A phenylalanine in a loop of the DUF433 domain-containing protein from Adonisia turfae offers a binder a broad, nonpolar ring, flanked by a glutamine and a proline. The binder here is an antibody Fv. Every structure and binding effect described below is predicted by computation, not measured.

Target sequence: MTAAPTSRYVTRNPDILNGEPTIVGTRVSISAIVGQWRLGTYAEDIPTQFPQLTLAQVFDALSFYLDNQVEINKYIERNHIPEELIHPAVHEIFEHE

Starting Fv: VH: QVQLPESGPRLVKPSETLSLTCSVSGEPITKWYLWWTWIRQHPGKGLEWIGNIYFSESTNYSPSLKTRLTISIDTSKNQFYLRLNSATAADTAVYYCARRILIRTRDGGLGFLLDVWGQGTTVTVSS VL: DIVMTQSPLSLPVTPGEPASISCRSSQSLVDRKGFNQLDWYLQKPGQSPQLLIYLASNRFSGVPDRFSGSGSGTYFTLKISRVEAEDVGVYYCMQSFQYPLTFGQGTKVEIK

A model of the two together, with the target as the first chain:
């Protein structure tokens, strides 16, 4: 077991989501960034939804995720996007497998 | 069925604080793919976005209202709130809360949709 | 702020005829993936707004196929192929590209 790398922009503030990882100086969670990235958003476009973020902060969040996937995946998987809100044509294709 | 009833005083005196509650039913407000939104509509006019809040309490505010505006959230009550300080007659409007949801299309598009709206509540700021 | 400009602002229609509403943005709404962050809403008389079209051309659930959206960049069109009486109300375009979110002025569609 190795010590986790220190992140430049990721912090655990007990007053925000009971200490869930967030970007320092913001109330934006790593799971919110990573959830969008895993859904297909380019890293460069994530600040569009959270305009307080810099691209450096986004890439640091993704780097942190890659070193902490088990923890961050728990936060993301708790709140799956409902399948009925994805375009109906996509649902139809998957159901024919 | 997700529903977003707005509530609060319908008459506000000038210089006082306009305060509204949106009560969310049918789902938790703590989903990472949802933003909770306030929009208003002045008499005989179009729609104006006021601001939104993410469940971690990250907010985005309309620049024209930012100095008087607070949007807050209480996840234990499944509610979010609008406070607009120093009300004037110009704040008379129908106020809507709305859900803004992240979706993905088959071809990989990502949209942020105002897909559920409350019924609206009229607030009058009497002069 | 991105300014959204609709035309016409008032559109009297005869049932059964087509209708077209345009929306122009002060800057491109195309995201990095090539998708247009432009949505259309309808506010029927006495009701809250309801979503019709998202990402310029996708019909929302339950929206009849007589509604279609098109356009890219800074110019967008909502078309109703055959207007029905239930289609009266005020139509708004909205950009979802950046904060602050902004709406067009609205186009009031009414029966002649």
């Amino acid at each position: 077991m190795t010590a986790a790398p220190t992140s430049r922009y990721v912090t655990r503030n007990p007053d925000i989501l009971n200490g869930e990882p967030t970007i320092v100086g913001t109330r934006v969670s790593i799971s919110a960034i990573v959830g969008q990235w895993r859904l297909g958003t380019y890293a460069e476009d994530i600040p569009t939804q959270f305009p307080q973020l810099t691209l450096a902060q986004v890439f640091d969040a993704l780097s942190f995720y890659l070193d902490n996937q088990v923890e961050i995946n728990k936060y993301i998987e708790r709140n799956h996007i409902p399948e009925e809100l994805i375009h109906p044509a996509v649902h139809e294709i998957f159901e024919h497998e | 069925q997700v529903q977003l009833p707005e509530s609060g005083p319908r008459l506000v005196k000038p210089s006082e604080t306009l305060s509204l509650t949106c009560s969310v039913s049918g789902e938790p407000i703590t989903k990472w793919y949802l933003w909770w939104t306030w929009i208003r509509q002045h008499p005989g006019k179009g729609l104006e976005w006021i601001g939104n809040i993410y469940f971690s309490e990250s907010t985005n505010y309309s620049p024209s209202l930012k100095t008087r505006l607070t949007i807050s959230i209480d996840t234990s009550k499944n509610q979010f709130y609008l406070r607009l300080n120093s009300a004037t007659a110009a704040d008379t409007a129908v106020y809507y809360c709305a859900r803004r949801i992240l979706i993905r299309t088959r071809d990989g598009g990502l949209g942020f949709l105002l897909d559920v709206w409350g019924q609206g509540t009229t607030v009058t700021v009497s002069s | 702020d991105i300014v959204m400009t609709q035309s016409p602002l008032s559109l009297p229609v005869t049932p059964g005829e087509p209708a077209s509403i345009s929306c122009r943005s002060s800057q491109s709404l195309v995201d990095r993936k090539g998708f247009n962050q432009l949505d259309w809403y309808l506010q029927k008389p006495g009701q809250s707004p309801q979503l019709l079209i998202y990402l310029a051309s996708n019909r929302f659930s339950g929206v009849p196929d007589r509604f279609s959206g098109s356009g890219s960049g800074t110019y967008f069109t909502l078309k109703i192929s055959r207007v029905e009486a239930e289609d009266v109300g005020v139509y708004y375009c909205m950009q979802s590209f950046q904060y602050p979110l902004t709406f067009g002025q609205g186009t009031k569609v009414e029966i002649k």

Heavy- and light-chain residues carry the prefixes H: and L:, and target residues have none. Numbering is sequential along each chain.

## Design 1: H:R99L/H:L110H

This CDR-H3 double mutant is predicted to bind worse than the starting Fv. Originally H:L110 rests against L39 and T41, while H:R99 only grazes L85. The mutant cannot be placed reliably on the target. Histidine may be too polar a partner for L39, but removing the arginine could also disturb the loop.

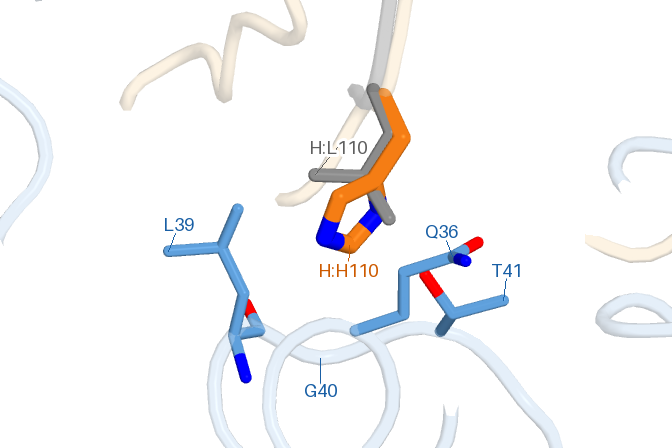
H:L110H, overlaid on the earlier pose near Q36, L39, G40 and T41, with the old side chain gray, the new one orange and target residues blue. Only one of the repeated predictions is pictured each time, with dashes for its possible hydrogen bonds; a bond that most other predictions lack is treated as absent in the text.

## Design 2: H:F55W

Enlarging this CDR-H2 aromatic leaves predicted binding about the same. Phenylalanine and tryptophan both lie against L17, suggesting that the smaller ring already covers what this leucine offers. Nearby, H:N60 settles against P51.

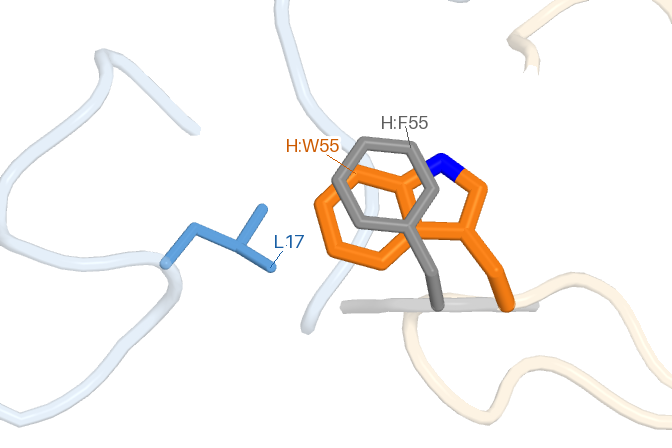
H:F55W beside target residue L17.

## Design 3: L:K33T

The predicted effect of this CDR-L1 mutation is neutral. Lysine hydrogen-bonds to the G40 backbone and touches Y42, whereas threonine keeps only the Y42 contact. The hydrogen bond may be worth little, or new contacts from H:N60 to P51 and L:Y99 to T48 may compensate.

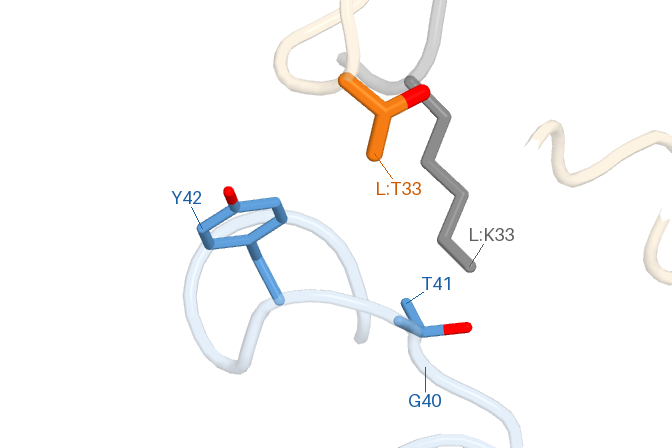
L:K33T with G40, T41 and Y42.

## Design 4: L:Y99A

Trimming this CDR-L3 tyrosine to alanine makes no clear difference to predicted binding. Its contacts with Q49 and P51 disappear, while H:N60 again meets P51. A large side chain can apparently sit at the interface without being essential.

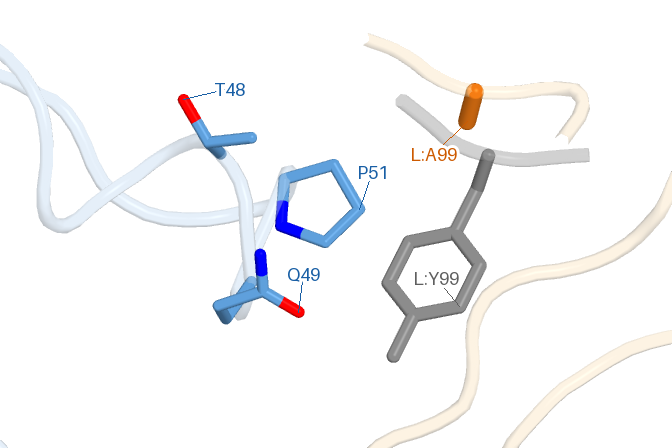
L:Y99A near T48, Q49 and P51.

## Design 5: H:T105F/H:F112L

With these two CDR-H3 mutations, the Fv is predicted to bind about as well as before. H:T105 skims H87 and V90, and phenylalanine merely brushes H87, so its bulk finds little use. Leucine at H:112 preserves the contact with Q49, and H:W35 gains one with Q36.

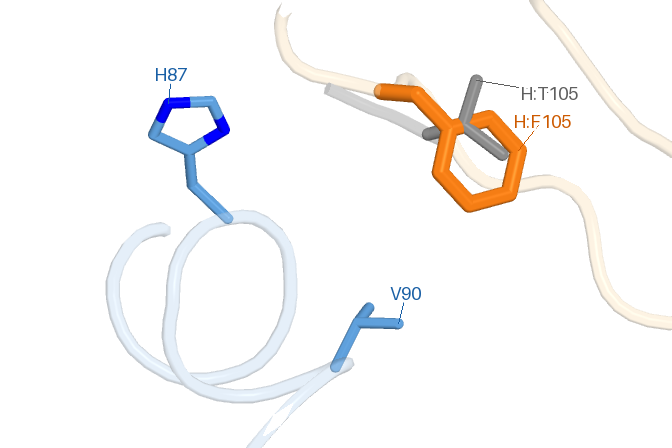
H:T105F near H87 and V90.

## Design 6: H:S58N

Predicted binding holds steady with asparagine at this CDR-H2 position. It retains serine's hydrogen bond to Q52 and also reaches V28 and F50. Perhaps the cost of putting a polar amide against nonpolar side chains cancels the added packing.

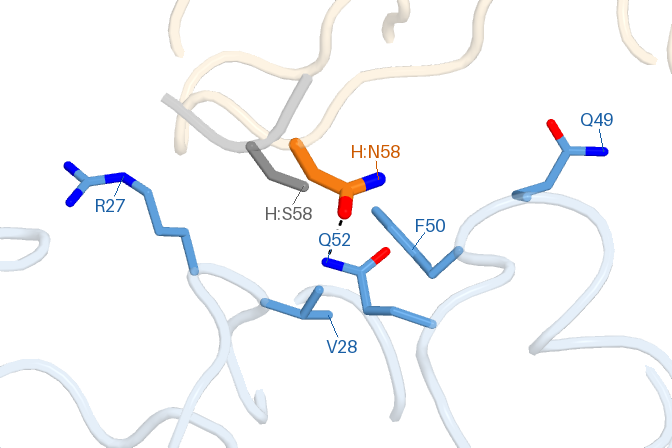
H:S58N among R27, V28, Q49, F50 and Q52.

## Design 7: H:E57L/H:N60S

This CDR-H2 pair gives a predicted loss. H:E57 forms a salt bridge with R27; leucine still touches the arginine but cannot balance its charge. At H:60, faint contact with Q49 and P51 becomes faint contact with P51 alone. Elsewhere, H:W35 gains a hydrogen bond to the Q49 backbone and H:W32 loses its packing against I76. The missing salt bridge is a plausible cause, although neither mutation is tested alone.

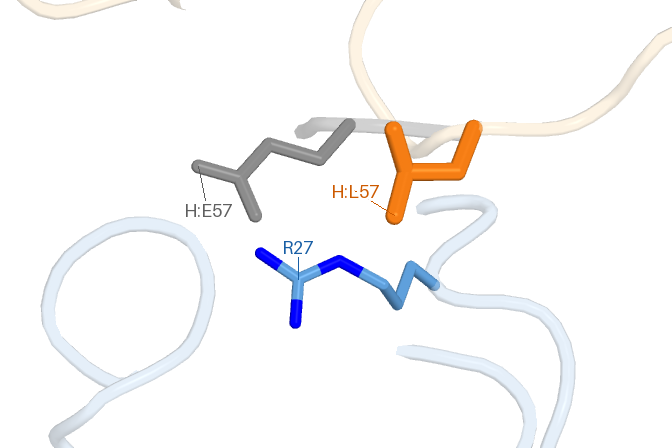
H:E57L beside R27.

## Design 8: H:W32Y/H:Y54S

Shrinking both aromatics produces a poorer predicted binder. In CDR-H1, H:W32 lies against G35, Q36, I76 and N79 and hydrogen-bonds to the I76 backbone. In CDR-H2, H:Y54 covers A32 and F50. Smaller side chains probably leave some of this surface unfilled, but the mutant has no dependable pose and the two effects cannot be separated.

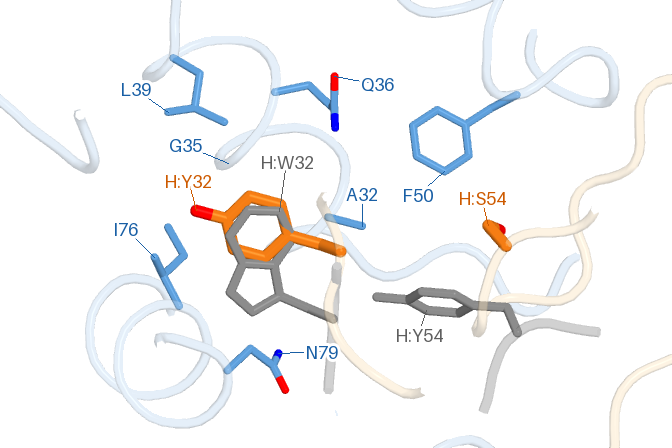
H:W32Y/H:Y54S with target residues including A32, Q36, F50 and I76.

## Design 9: H:R104I/H:T105Q

The predicted effect of changing these CDR-H3 neighbours is negative. Beforehand, H:R104 leans on L39 and H:T105 scarcely reaches H87 and V90; afterwards, the placement is uncertain. Since H:105 tolerates phenylalanine in design 5, suspicion falls tentatively on H:104, where branched isoleucine may not reproduce arginine's long, flexible reach.

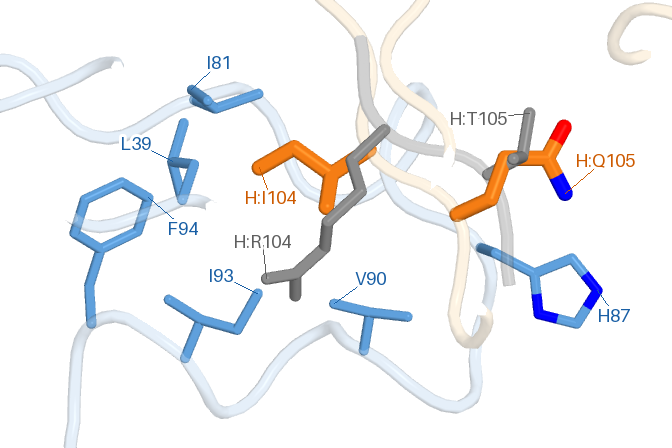
H:R104I/H:T105Q with target residues including L39, H87 and V90.

## Design 10: H:T105S/L:R32L

These mutations bring neither a predicted gain nor a loss. Serine at H:105 stays peripheral, grazing I86 and H87. In CDR-L1, leucine keeps arginine's contacts with Y42, E44 and D45, but the salt bridge to D45 gives way to a hydrogen bond from the binder's backbone. H:N60 also meets P51. This charge pair seems replaceable when the surrounding contacts survive.

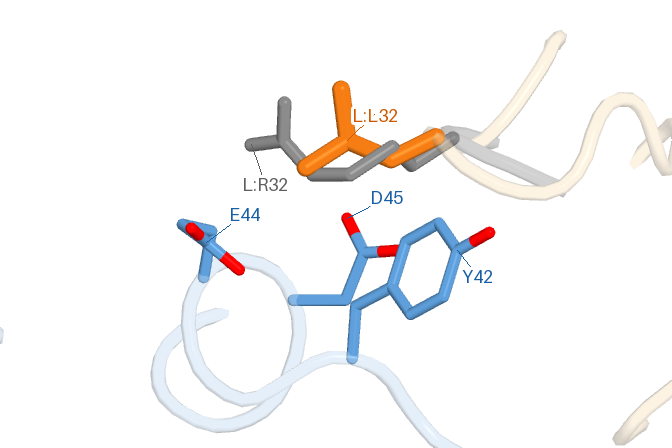
L:R32L beside Y42, E44 and D45.

## Design 11: H:S58K/L:Y99W

This combination is predicted to bind far worse than the running best, still the starting Fv. H:S58 originally hydrogen-bonds to Q52, and L:Y99 touches Q49 and P51. No trustworthy pose emerges for the mutant. Both replacements are larger and may crowd the Q49–Q52 stretch, and lysine could also bring positive charge near R27. Tolerating one substitution, as each position does in designs 4 and 6, does not guarantee tolerating another.

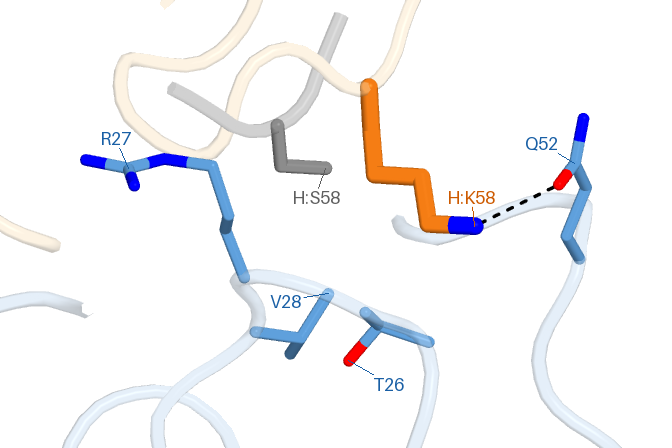
H:S58K near T26, R27, V28 and Q52.

## Design 12: H:N60L

This single CDR-H2 mutation gives a predicted gain and becomes the running best. Asparagine only brushes Q49 and P51, whereas leucine packs against P51, and L:Y99 picks up T48. Asparagine also reaches P51 in several neutral designs, so proximity alone seems insufficient. The likely advantage is a nonpolar side chain meeting proline's nonpolar ring.

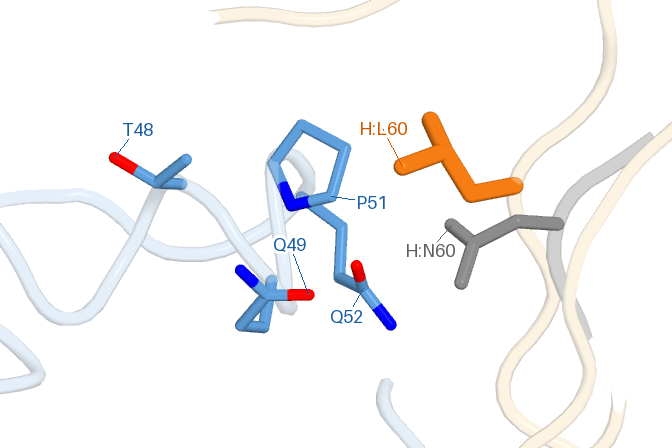
H:N60L with T48, Q49, P51 and Q52.

## Design 13: H:Y54H/L:F97L

Added to H:N60L, this pair makes a much better predicted binder, and both mutations are carried forward. Histidine keeps tyrosine's contact with F50 but gives up A32, while H:W32 gains contacts with A32 and Q36. H:S56 acquires V28, losing L17 and its backbone-mediated hydrogen bonds with R27.

The smaller ring may let the neighbouring loops seat more closely. Neither residue at L:97, in CDR-L3, makes a consistent target contact, but an indirect effect is possible, so the credit belongs to the pair.

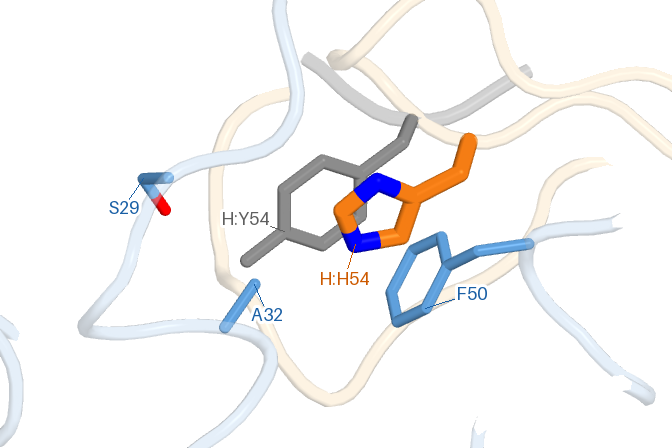
H:Y54H near S29, A32 and F50.

## Design 14: H:R100L/H:L102K

This CDR-H3 pair is predicted to bind about as well as the new running best and is not kept. H:100 loses a marginal contact with Q49. Lysine at H:102 maintains leucine's packing against L39 and adds hydrogen bonds to Q36 and T41, while the H:W32 backbone also bonds to Q36. The new bonds may only repay the cost of taking these polar groups out of water.

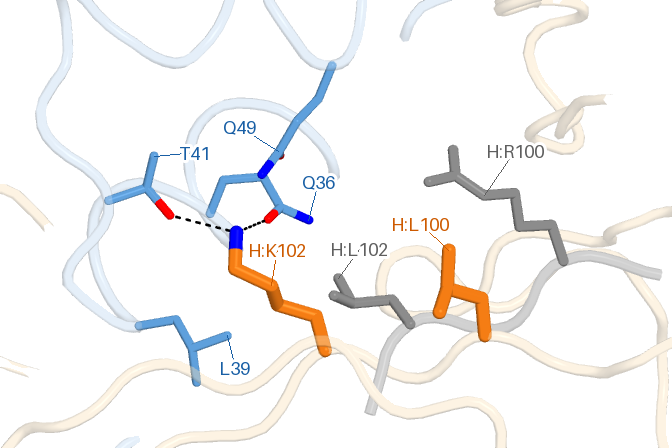
H:R100L/H:L102K with Q36, L39, T41 and Q49.

## Design 15: H:L110I

Exchanging leucine for its isomer leaves predicted binding essentially unchanged, and the running best stands. Leucine touches L39, G40 and T41, while isoleucine retains L39 and G40. Packing between H:W35 and Q36 and between L:K33 and G40 also lapses. Keeping an aliphatic partner for L39 may matter more than its exact branching.

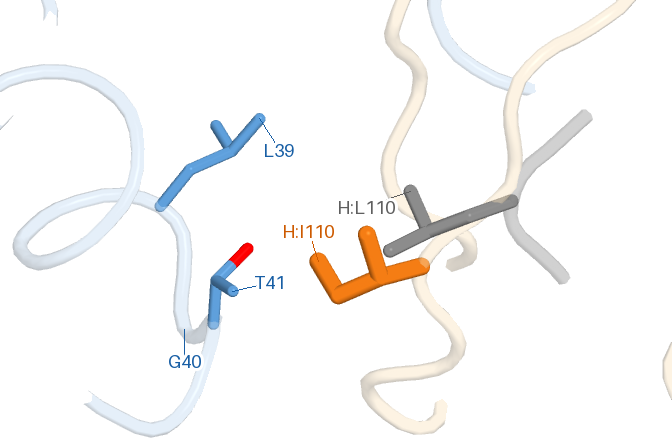
H:L110I beside L39, G40 and T41.

## What the target wants

The best design overall is design 13, carrying H:Y54H/H:N60L/L:F97L. It is predicted to bind far better than the starting Fv, with a confidently modelled interface.

Final Fv: VH: QVQLPESGPRLVKPSETLSLTCSVSGEPITKWYLWWTWIRQHPGKGLEWIGNIHFSESTLYSPSLKTRLTISIDTSKNQFYLRLNSATAADTAVYYCARRILIRTRDGGLGFLLDVWGQGTTVTVSS VL: DIVMTQSPLSLPVTPGEPASISCRSSQSLVDRKGFNQLDWYLQKPGQSPQLLIYLASNRFSGVPDRFSGSGSGTYFTLKISRVEAEDVGVYYCMQSLQYPLTFGQGTKVEIK

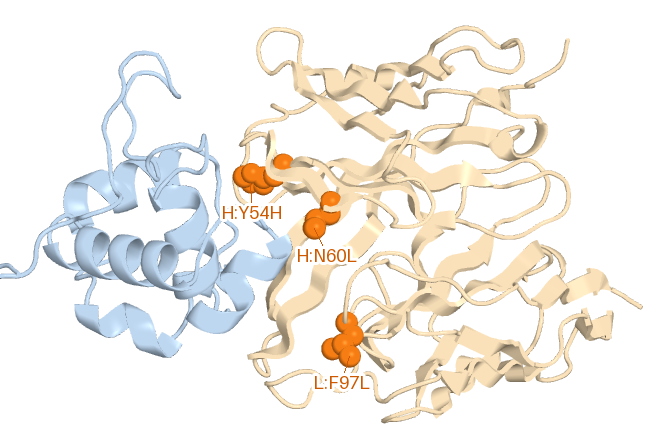
The final complex, with the target pale blue, the binder pale orange and the side chains of H:Y54H/H:N60L/L:F97L as orange spheres.

The predictions favor a close CDR-H2 fit around F50 and P51. The clearest preference is leucine at H:60 against P51. Histidine at H:54 against F50 is favored together with leucine at L:97, and H:58 suits a small hydrogen-bonding partner for Q52, either serine or asparagine.

They also favor retaining tryptophan at H:32 against the helical residues A32, G35, Q36 and I76, glutamate at H:57 opposite R27, and arginine at H:104 with an aliphatic H:110 around L39. These preferences rest largely on paired mutations. By contrast, H:55, H:105, L:32 and L:33 accept substitutions with little predicted effect.

The combinations to avoid are those that shrink H:32 and H:54 together, enlarge H:58 and L:99 together, remove the H:57 charge while shortening H:60, or rework CDR-H3 as in designs 1 and 9. Extra hydrogen bonds or a larger ring do not by themselves ensure a predicted gain.